# Design review: an antibody Fv against a phage protein

The target was an RNA polymerase alpha subunit C-terminal domain-containing protein from an uncultured Caudovirales phage.

Target sequence, possibly a single domain of the protein: MKKITEKEYQNALSICLAYQVQIENEISSINKSSNQILLIDLLGNGEFSPRFFNSLCQKLDLVTLFDLFQLNRKQILGIRGCGKYTLYEFDKLKEKYK

Starting Fv: VH: DVQLQESGPSLVKPSQTLSLTCSVTGDSSKVKSLSWIRKFPGNRLEYMGYVLYYGPGGYNPSLKSRISITRDTSKNQYYLDLNSVTTEDTATYYCANRRMIYWGQGTLVTVSA VL: DIVLTQSPATLSVTPGNSVSLSCRASQSVGSGLHWYQQKSHESPRLLIKYATTLESGIPSRFRGRGRGTRFRLSINSVETEDFGMYFCQQLYSNPLTFGGGTKLEIK

This is the structural model for those sequences.
């Protein structure tokens, strides 16, 4: 019978703990309003590209997801460096946090 | 370079409206959304609220019935109106961009009878 | 409202020594915390943004650490120009709030 090594046990435990953290974060995310969601945290979580953050969020001096959602698509396209991919990322956020 | 400058009266009587202007000069592209902050005697800072370049503002709930923050994009100017002031509104008033990187020098407003 | 508690209220230090200032939040603010310096008769100056990121033009002797509810600002080898008030400020939840400040003064 094949013995399980201590390394295999610790790896499996690490995966279980990481999954628990992931589920807790997802539940916490669901309960937040857009006024409590920092754009810097979304960037850190990979919700949008660094280019989206730099060319839109920082250029317009935005802090929260609520600030971002006050923009319409025409206003976004009027910003130098913002085009179709910027709108794609914006639309993804709108759908996820509707 | 960008510069923010507060202007308005230094003395206001109780029950009147305190009106301040923030003028943005230099590289005004660095300031789009704007905040107002005040510092009371005793060094307590209070975030009063903000206005977005494209959109509405948000106000501190303690001030919501009395405060208005507006802007005139053609003049690169932002405005604070605080109604029905009392002596407790005596403070140094600052404007700063929404992320609070660029600050004005502040203007002291005294409310006294 | 999220209450930010700064300690100590006053910190006396001889130039050349290092100090650490504390800011504690009444609930988690993630990384949404800024540190400001304010000297007499000046406007606040941003030192550290989002808990750990040094603002452009700020000397590297300033360092921010922390996440969640506990934050620290460290100053290695304090210089005479560093004396003044230090404020933390949270950006996590409206209304945005500031700590009560720590006065850094010469011993």
């Amino acid at each position: 019978m094949k013995k399980i090594t201590e390394k295999e046990y610790q790896n499996a435990l690490s995966i279980c703990l990481a999954y628990q953290v992931q589920i807790e974060n997802e539940i916490s995310s669901i309960n937040k309003s857009s006024n409590q969601i920092l754009l810097i945290d979304l960037l850190g979580n990979g919700e949008f590209s660094p280019r989206f953050f730099n060319s839109l969020c920082q250029k317009l001096d935005l802090v929260t997801l609520f600030d971002l959602f006050q923009l319409n698509r025409k206003q976004i396209l009027g910003i130098r460096g913002c085009g179709k991919y910027t709108l794609y990322e914006f639309d993804k956020l709108k759908e996820k946090y509707k | 370079d960008v510069q923010l400058q507060e202007s308005g009266p230094s003395l206001v009587k109780p029950s009147q409206t305190l009106s301040l202007t923030c003028s943005v000069t230099g590289d005004s592209s660095k300031v789009k959304s704007l905040s107002w902050i005040r510092k009371f005697p005793g060094n307590r800072l209070e975030y009063m609220g903000y206005v977005l370049y494209y959109g509405p503002g948000g106000y501190n709930p303690s001030l919501k019935s009395r405060i208005s923050i507006t802007r005139d994009t053609s003049k690169n100017q932002y405005y604070l109106d605080l109604n029905s002031v009392t002596t407790e509104d005596t403070a140094t008033y600052y404007c700063a961009n929404r992320r609070m990187i660029y600050w004005g020098q502040g203007t002291l407003v005294t409310v006294s009878a | 409202d999220i209450v930010l508690t700064q300690s100590p209220a006053t910190l006396s230090v001889t130039p050349g020594n290092s100090v650490s200032l504390s800011c504690r939040a009444s609930q988690s603010v993630g990384s949404g915390l800024h540190w400001y310096q304010q000297k007499s008769h000046e406007s606040p100056r941003l030192l550290i943004k989002y808990a750990t990121t040094l603002e452009s033009g700020i000397p590297s002797r300033f360092r921010g650490r922390g996440r969640g509810t506990r934050f620290r600002l460290s100053i290695n080898s304090v210089e005479t120009e560093d004396f003044g008030m230090y404020f933390c400020q949270q950006l996590y939840s409206n209304p945005l709030t500031f700590g009560g400040g720590t006065k850094l003064e010469i011993k």

All structures and outcomes described here were predicted by a model, and none was checked in the laboratory.

## Design 1: position L:92

The first swap was Y to L at position L:92, in CDR-L3. (H: and L: mark the binder's heavy and light chains, each numbered sequentially; target residues have no prefix.) The starting Fv could not be placed reliably on the target, so the tyrosine's contacts were unknown.

The design ranked higher than the start and became the reference. L:L92 lay against Q36, I37 and L38 in a target loop. A compact aliphatic side chain probably suited this largely hydrophobic stretch better than a long, polar-tipped ring.

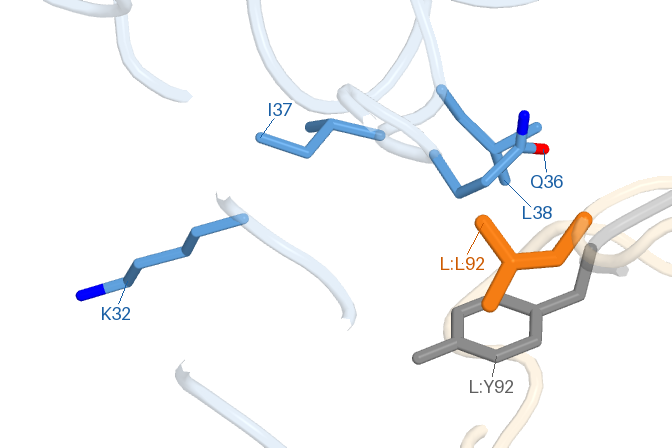
Y to L at position L:92, with the old side chain in gray, the new one in orange, and target residues K32, Q36, I37 and L38 in blue. In every panel, a dashed line is a polar contact in that particular model; only those that persist from model to model count as bonds in the text.

## Design 2: positions L:32 and L:91

This design combined G to S at position L:32, in CDR-L1, with L to H at position L:91, in CDR-L3. Both old residues had grazed L38, and L:L91 had also brushed V63 and T64.

By the model, the pair was far less likely to bind, and the reference stood. No dependable complex emerged, so contacts could not explain the drop. Added bulk or polarity beside L38 and V63 may have been responsible, but neither swap was tested alone.

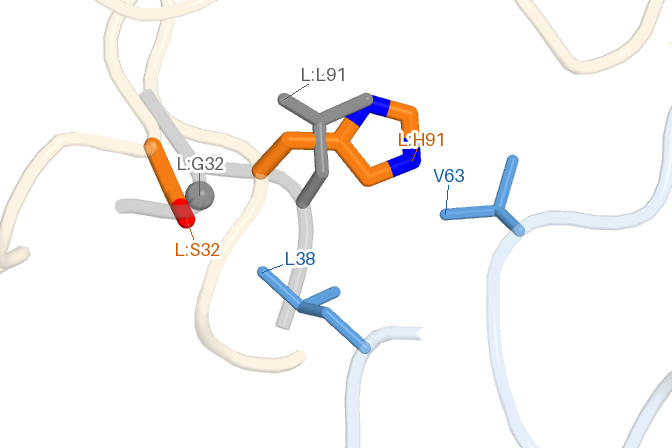
L to H at position L:91 and G to S at position L:32, with target residues L38 and V63.

## Design 3: positions H:54 and L:30

The swaps were Y to F at position H:54, in CDR-H2, and G to S at position L:30, in CDR-L1. H:Y54 had rested against L60, L71 and Q75, while L:G30 had made no lasting contact.

Together they were expected to enhance affinity, and both entered the reference. H:F54 kept the tyrosine's partners and added I79, L:S30 formed a hydrogen bond with D41, and L:L91 settled against V63. Removing a hydroxyl from a hydrophobic patch and offering one to a carboxylate were both plausible gains, though their shares could not be separated.

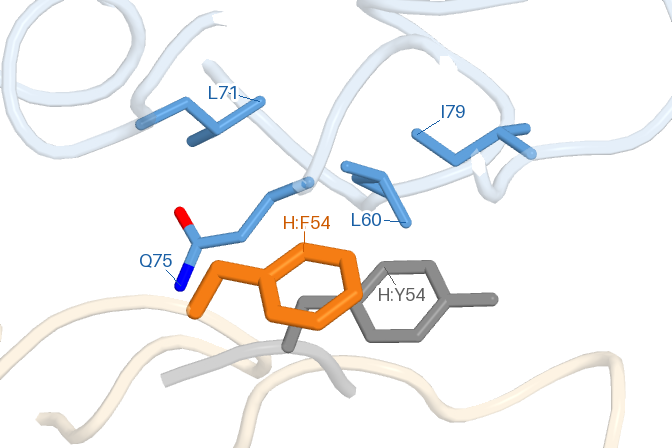
Y to F at position H:54, with target residues L60, L71, Q75 and I79.

## Design 4: position L:30

A single swap, S to D at position L:30, replaced the serine that had hydrogen-bonded to D41.

The design ranked lower, so serine stayed. L:D30 formed a salt bridge with target K32 but also brought its negative charge close to D41. That repulsion and the lost hydrogen bond probably outweighed the new ion pair.

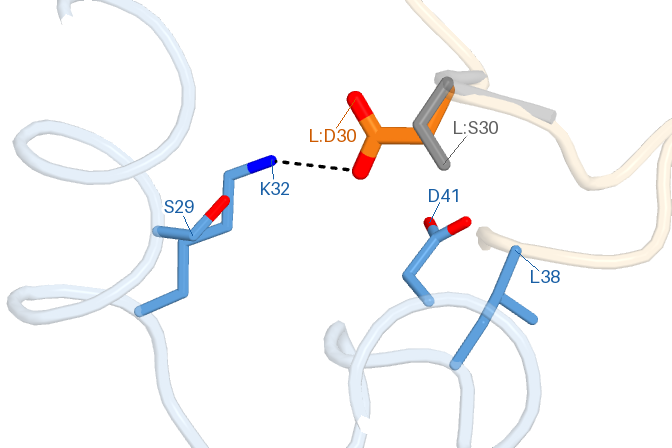
S to D at position L:30, with the old binder overlaid on the new pose and target residues S29, K32, L38 and D41 shown.

## Design 5: positions H:33 and H:34

CDR-H1 received S to A at position H:33 and L to A at position H:34. H:S33 had made a hydrogen bond to the backbone of L60, and H:L34 had not consistently touched the target.

The model judged this design more likely to bind, making it the reference. H:A33 sat against D61, H:A34 stayed out of contact, and H:R99 gained a contact with V63. The smaller side chains may have let the heavy-chain loops settle more comfortably, although the contacts gave no clear explanation.

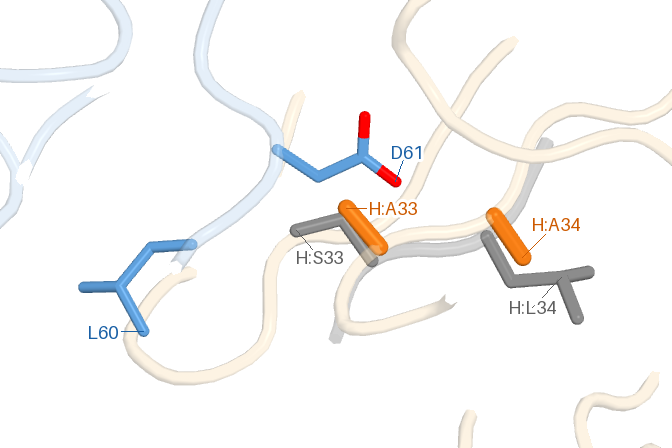
S to A at position H:33 and L to A at position H:34, with target residues L60 and D61.

## Design 6: positions H:32 and H:54

Here K to R at position H:32, in CDR-H1, accompanied F to Y at position H:54. H:K32 had leaned on L60, and H:F54 had touched L60, L71, Q75 and I79.

These swaps were expected to reduce affinity and were dropped. H:R32 still met L60, whereas H:Y54 lost I79. This mirrored design 3 and suggested that the patch disfavored a hydroxyl on the ring, though the arginine could also have contributed.

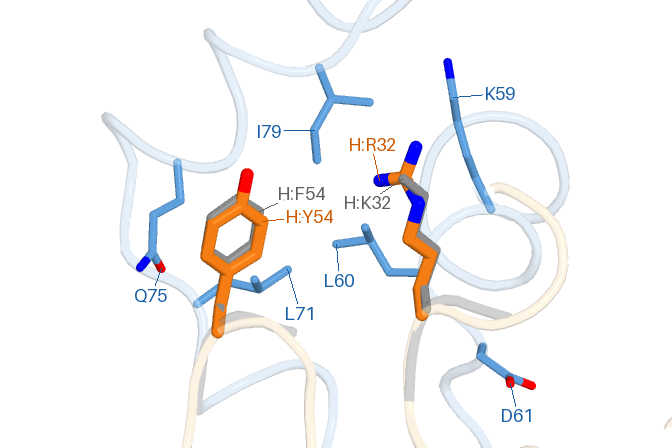
F to Y at position H:54 and K to R at position H:32, with target residues K59, L60, D61, L71, Q75 and I79.

## Design 7: position H:99

The swap was R to G at position H:99, in CDR-H3. The arginine had hydrogen-bonded to Q58, lain against D61 and V63, and held D61 through both a salt bridge and a backbone hydrogen bond.

Glycine ranked higher and was carried forward. Only the backbone hydrogen bond to D61 remained, so the contacts alone did not account for the gain. Confining and desolvating a long charged side chain may have cost more than its interactions returned, or glycine may have eased the loop's conformation.

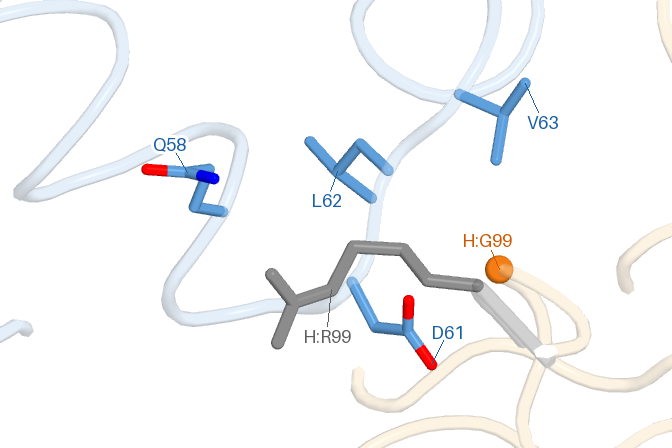
R to G at position H:99, with target residues Q58, D61, L62 and V63.

## Design 8: positions H:54 and L:91

This design paired F to P at position H:54 with L to Y at position L:91. The phenylalanine had covered L60, L71, Q75 and I79, and the leucine had touched V63.

It ranked far lower, leaving the reference in place. The model could no longer position the Fv with confidence. Proline removed the aromatic surface and may have distorted CDR-H2, while tyrosine may have crowded V63. As in design 2, replacing L:L91 coincided with a large drop, but a second swap again obscured the cause.

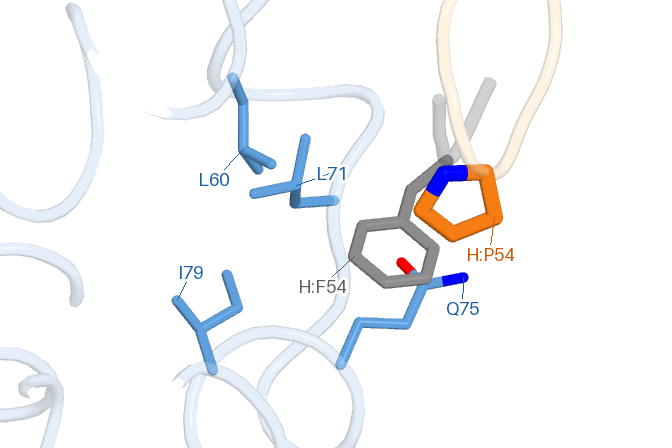
F to P at position H:54, with the variant overlaid on the earlier design's pose beside target residues L60, L71, Q75 and I79.

## Design 9: positions H:57 and L:31

The swaps were G to Y at position H:57, in CDR-H2, and S to I at position L:31, in CDR-L1. The backbone of H:G57 had hydrogen-bonded to Q70, and L:S31 had hydrogen-bonded to D41.

Expected affinity was about unchanged, and neither swap was kept. H:Y57 found no stable partner, H:Y50 lost its hydrogen bond and packing with D67, and L:I31 traded D41 for contact with I40. The new hydrophobic contact may have offset the polar losses.

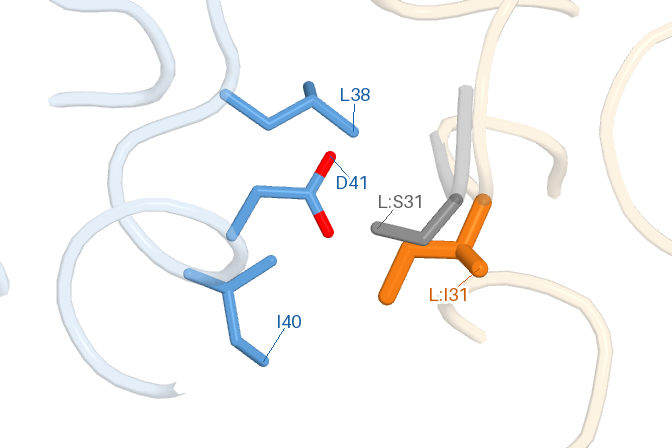
S to I at position L:31, with target residues L38, I40 and D41.

## Design 10: positions H:32 and L:94

Next came K to V at position H:32 and N to G at position L:94, in CDR-L3. H:K32 had rested on L60, while L:N94 had only skimmed N35.

By the model, the design was about as likely to bind as the reference, which was retained. H:V32 preserved the L60 contact, and L:G94 had no persistent partner. Apparently neither the lysine's charge nor the glancing asparagine contact mattered much.

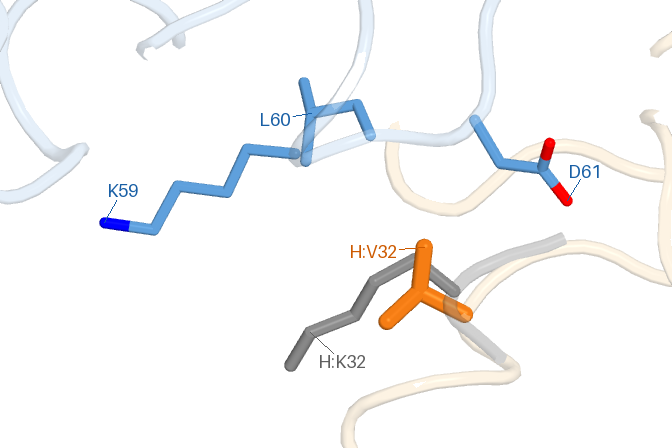
K to V at position H:32, with target residues K59, L60 and D61.

## Design 11: position L:92

The swap L to Y at position L:92 restored the starting residue where leucine had contacted Q36, I37 and L38.

The reversal was expected to reduce affinity, so leucine remained. L:Y92 still touched Q36 and L38 and added a hydrogen bond to the Q36 backbone, but it lost I37. Read alongside design 1, this suggested that a close hydrophobic fit was worth more here than the extra hydrogen bond.

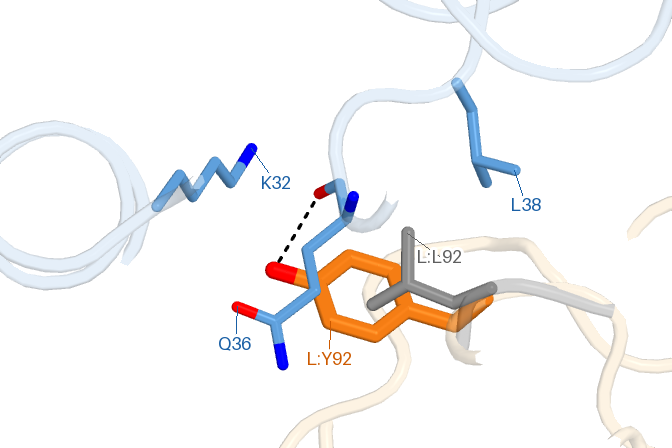
L to Y at position L:92, with the old binder superimposed on the new pose near target residues K32, Q36 and L38.

## Design 12: positions H:58 and H:101

This design joined G to V at position H:58, in CDR-H2, with I to E at position H:101, in CDR-H3. Neither old residue had been in regular contact with the target.

The pair ranked higher and became the reference. H:V58 reached F66, L:Y50 met L38, and L:S93 hydrogen-bonded to Q36. Meanwhile H:F54 lost L60, H:G57 lost its backbone hydrogen bond to Q70, and H:E101 sat near the like-charged D61. The F66 contact and an apparent shift in seating may have outweighed those costs, and nothing showed that the glutamate itself helped.

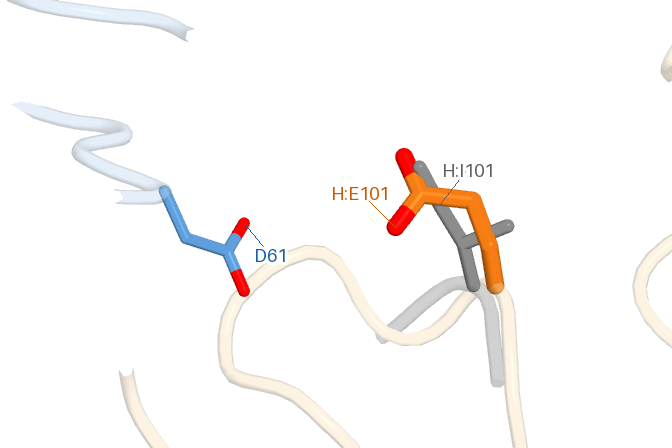
I to E at position H:101, with target residue D61.

## Design 13: positions H:54 and H:99

The swaps were F to R at position H:54 and G to T at position H:99. In the reference, H:F54 lay against L71 and Q75, and the H:G99 backbone hydrogen-bonded to D61.

A large reduction in affinity was expected, and both swaps were discarded. H:R54 kept only Q75. H:T99 and the H:K32 backbone hydrogen-bonded to D61, but the H:R98 backbone no longer did. H:P56 also lost Q70, and L:Y50 lost L38. A charge probably suited the L71 patch poorly, and branched threonine may have disturbed CDR-H3; either could have dominated.

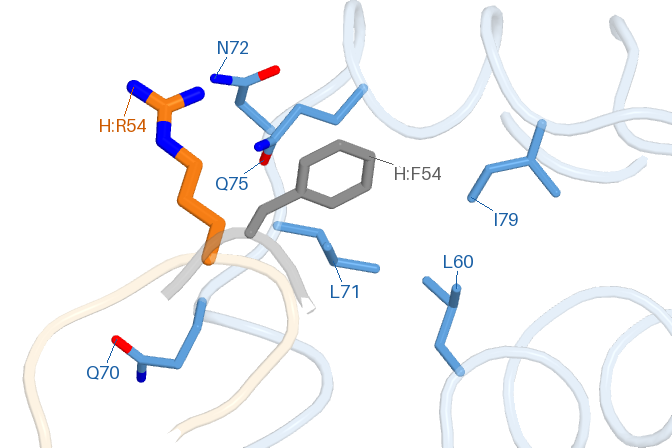
F to R at position H:54, with target residues L60, Q70, L71, N72, Q75 and I79.

## Design 14: position H:54

A lone swap, F to W at position H:54, enlarged the ring that had touched L71 and Q75.

The design ranked about level with the reference, and phenylalanine was kept. H:W54 held both contacts and extended to I79. The patch seemed to have room for a larger aromatic group, but reaching I79 did not by itself ensure a gain.

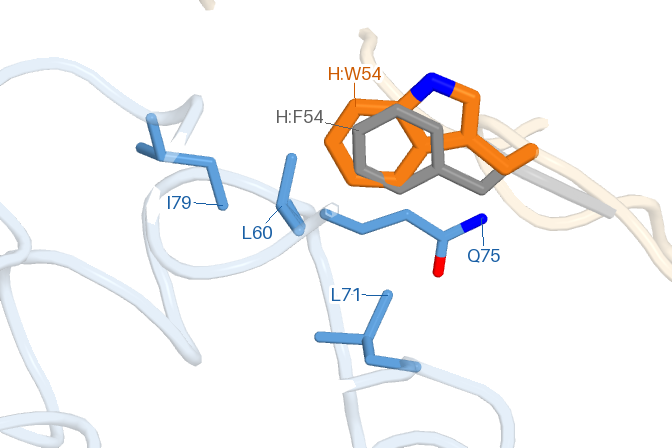
F to W at position H:54, with the old binder overlaid on the new pose beside target residues L60, L71, Q75 and I79.

## Design 15: positions H:52 and H:99

Here L to F at position H:52, in CDR-H2, came with G to R at position H:99. H:L52 had sat against D67 and Q70, and H:G99 had made its backbone hydrogen bond to D61.

The model rated this design far less likely to bind, and the reference was unchanged. H:F52 touched L62 and D67 but left Q70. H:R99 kept the backbone bond, recovered its D61 salt bridge and its packing with D61 and V63, and hydrogen-bonded to the Q58 backbone. Elsewhere, H:A33 gained D61 and H:F54 gained L60, while H:Y53 lost L60 and H:P56 lost Q70. Design 7 suggested that arginine bore part of the cost, and the bulkier H:F52 may also have displaced CDR-H2.

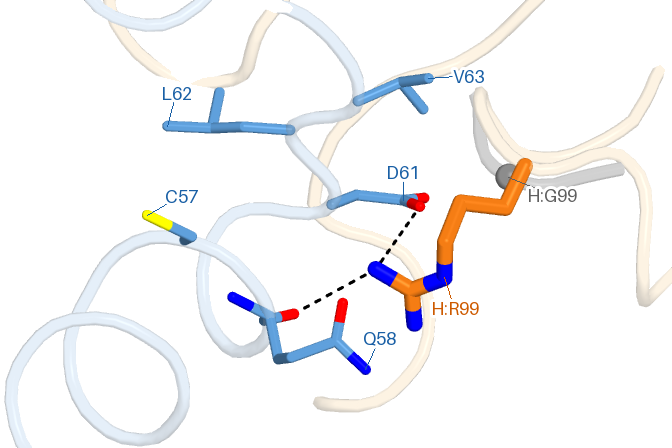
G to R at position H:99, with the old binder superimposed on the new pose near target residues C57, Q58, D61, L62 and V63.

## Design 16: position H:98

The swap was R to F at position H:98, in CDR-H3. The arginine had formed a salt bridge with D67, lain along D61 and V63, and hydrogen-bonded to D61 through its backbone.

Phenylalanine ranked lower and was not adopted. It still touched D61 and V63, but the salt bridge and backbone bond disappeared, as did the hydrogen bonds from H:N97 and H:G99 to D61. H:E101 was no longer near D61, which evidently did not compensate. The arginine probably anchored the loop against this acidic surface.

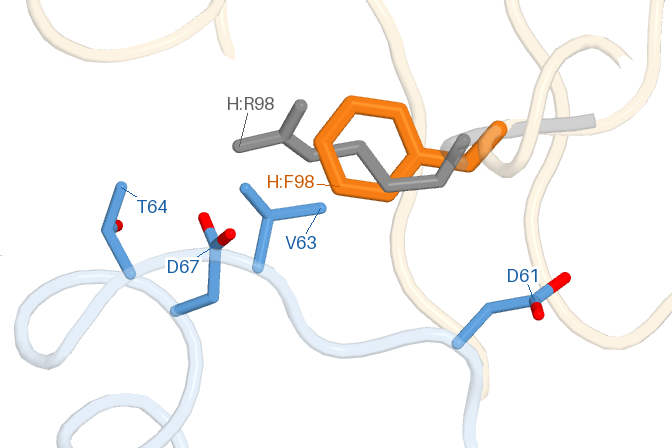
R to F at position H:98, with target residues D61, V63, T64 and D67.

## The final reference

Design 12 was the best overall, ranking far higher than the start, with a confidently predicted interface. It carried H:A33, H:A34, H:F54, H:V58, H:G99, H:E101, L:S30 and L:L92 from the retained swaps.

Final Fv: VH: DVQLQESGPSLVKPSQTLSLTCSVTGDSSKVKAASWIRKFPGNRLEYMGYVLYFGPGVYNPSLKSRISITRDTSKNQYYLDLNSVTTEDTATYYCANRGMEYWGQGTLVTVSA VL: DIVLTQSPATLSVTPGNSVSLSCRASQSVSSGLHWYQQKSHESPRLLIKYATTLESGIPSRFRGRGRGTRFRLSINSVETEDFGMYFCQQLLSNPLTFGGGTKLEIK

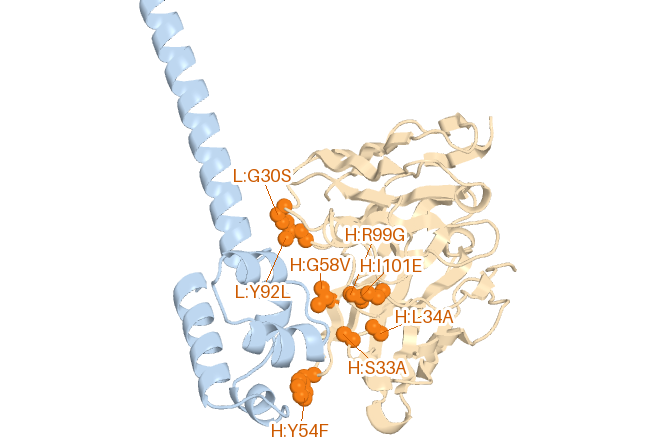
The whole final complex, with the target in pale blue, the binder in pale orange, and side chains that differ from the start as orange spheres.

## What the predictions favored

At the acidic D61 and D67, the predictions favored arginine at H:98 and glycine at H:99, each supported by a single-swap comparison. Hydrogen bonds from H:N97 to D61 and from H:Y50 to D67 completed this polar network.

Around it, they favored a largely nonpolar aromatic residue at H:54, phenylalanine or tryptophan, against L71 and Q75. H:L52 and H:P56 lay against Q70, H:V58 against F66, and H:Y53 and the apparently tolerant H:32 position against L60.

On the light chain, they favored leucine at L:92 against Q36, I37 and L38, flanked by L:Y50 and L:S93. D41 was met by neutral hydrogen-bond donors, L:S30 and L:S31, and by a salt bridge from the framework residue L:R67.

The clearest choices to avoid were aspartate at L:30, tyrosine at L:92, phenylalanine at H:98 and arginine at H:99. Paired swaps also cast doubt on proline, arginine or tyrosine at H:54, threonine at H:99, and rings at H:52 or L:91. Overall, the model appeared to reward good hydrophobic fit and intact backbone hydrogen bonds to D61 more reliably than additional salt bridges.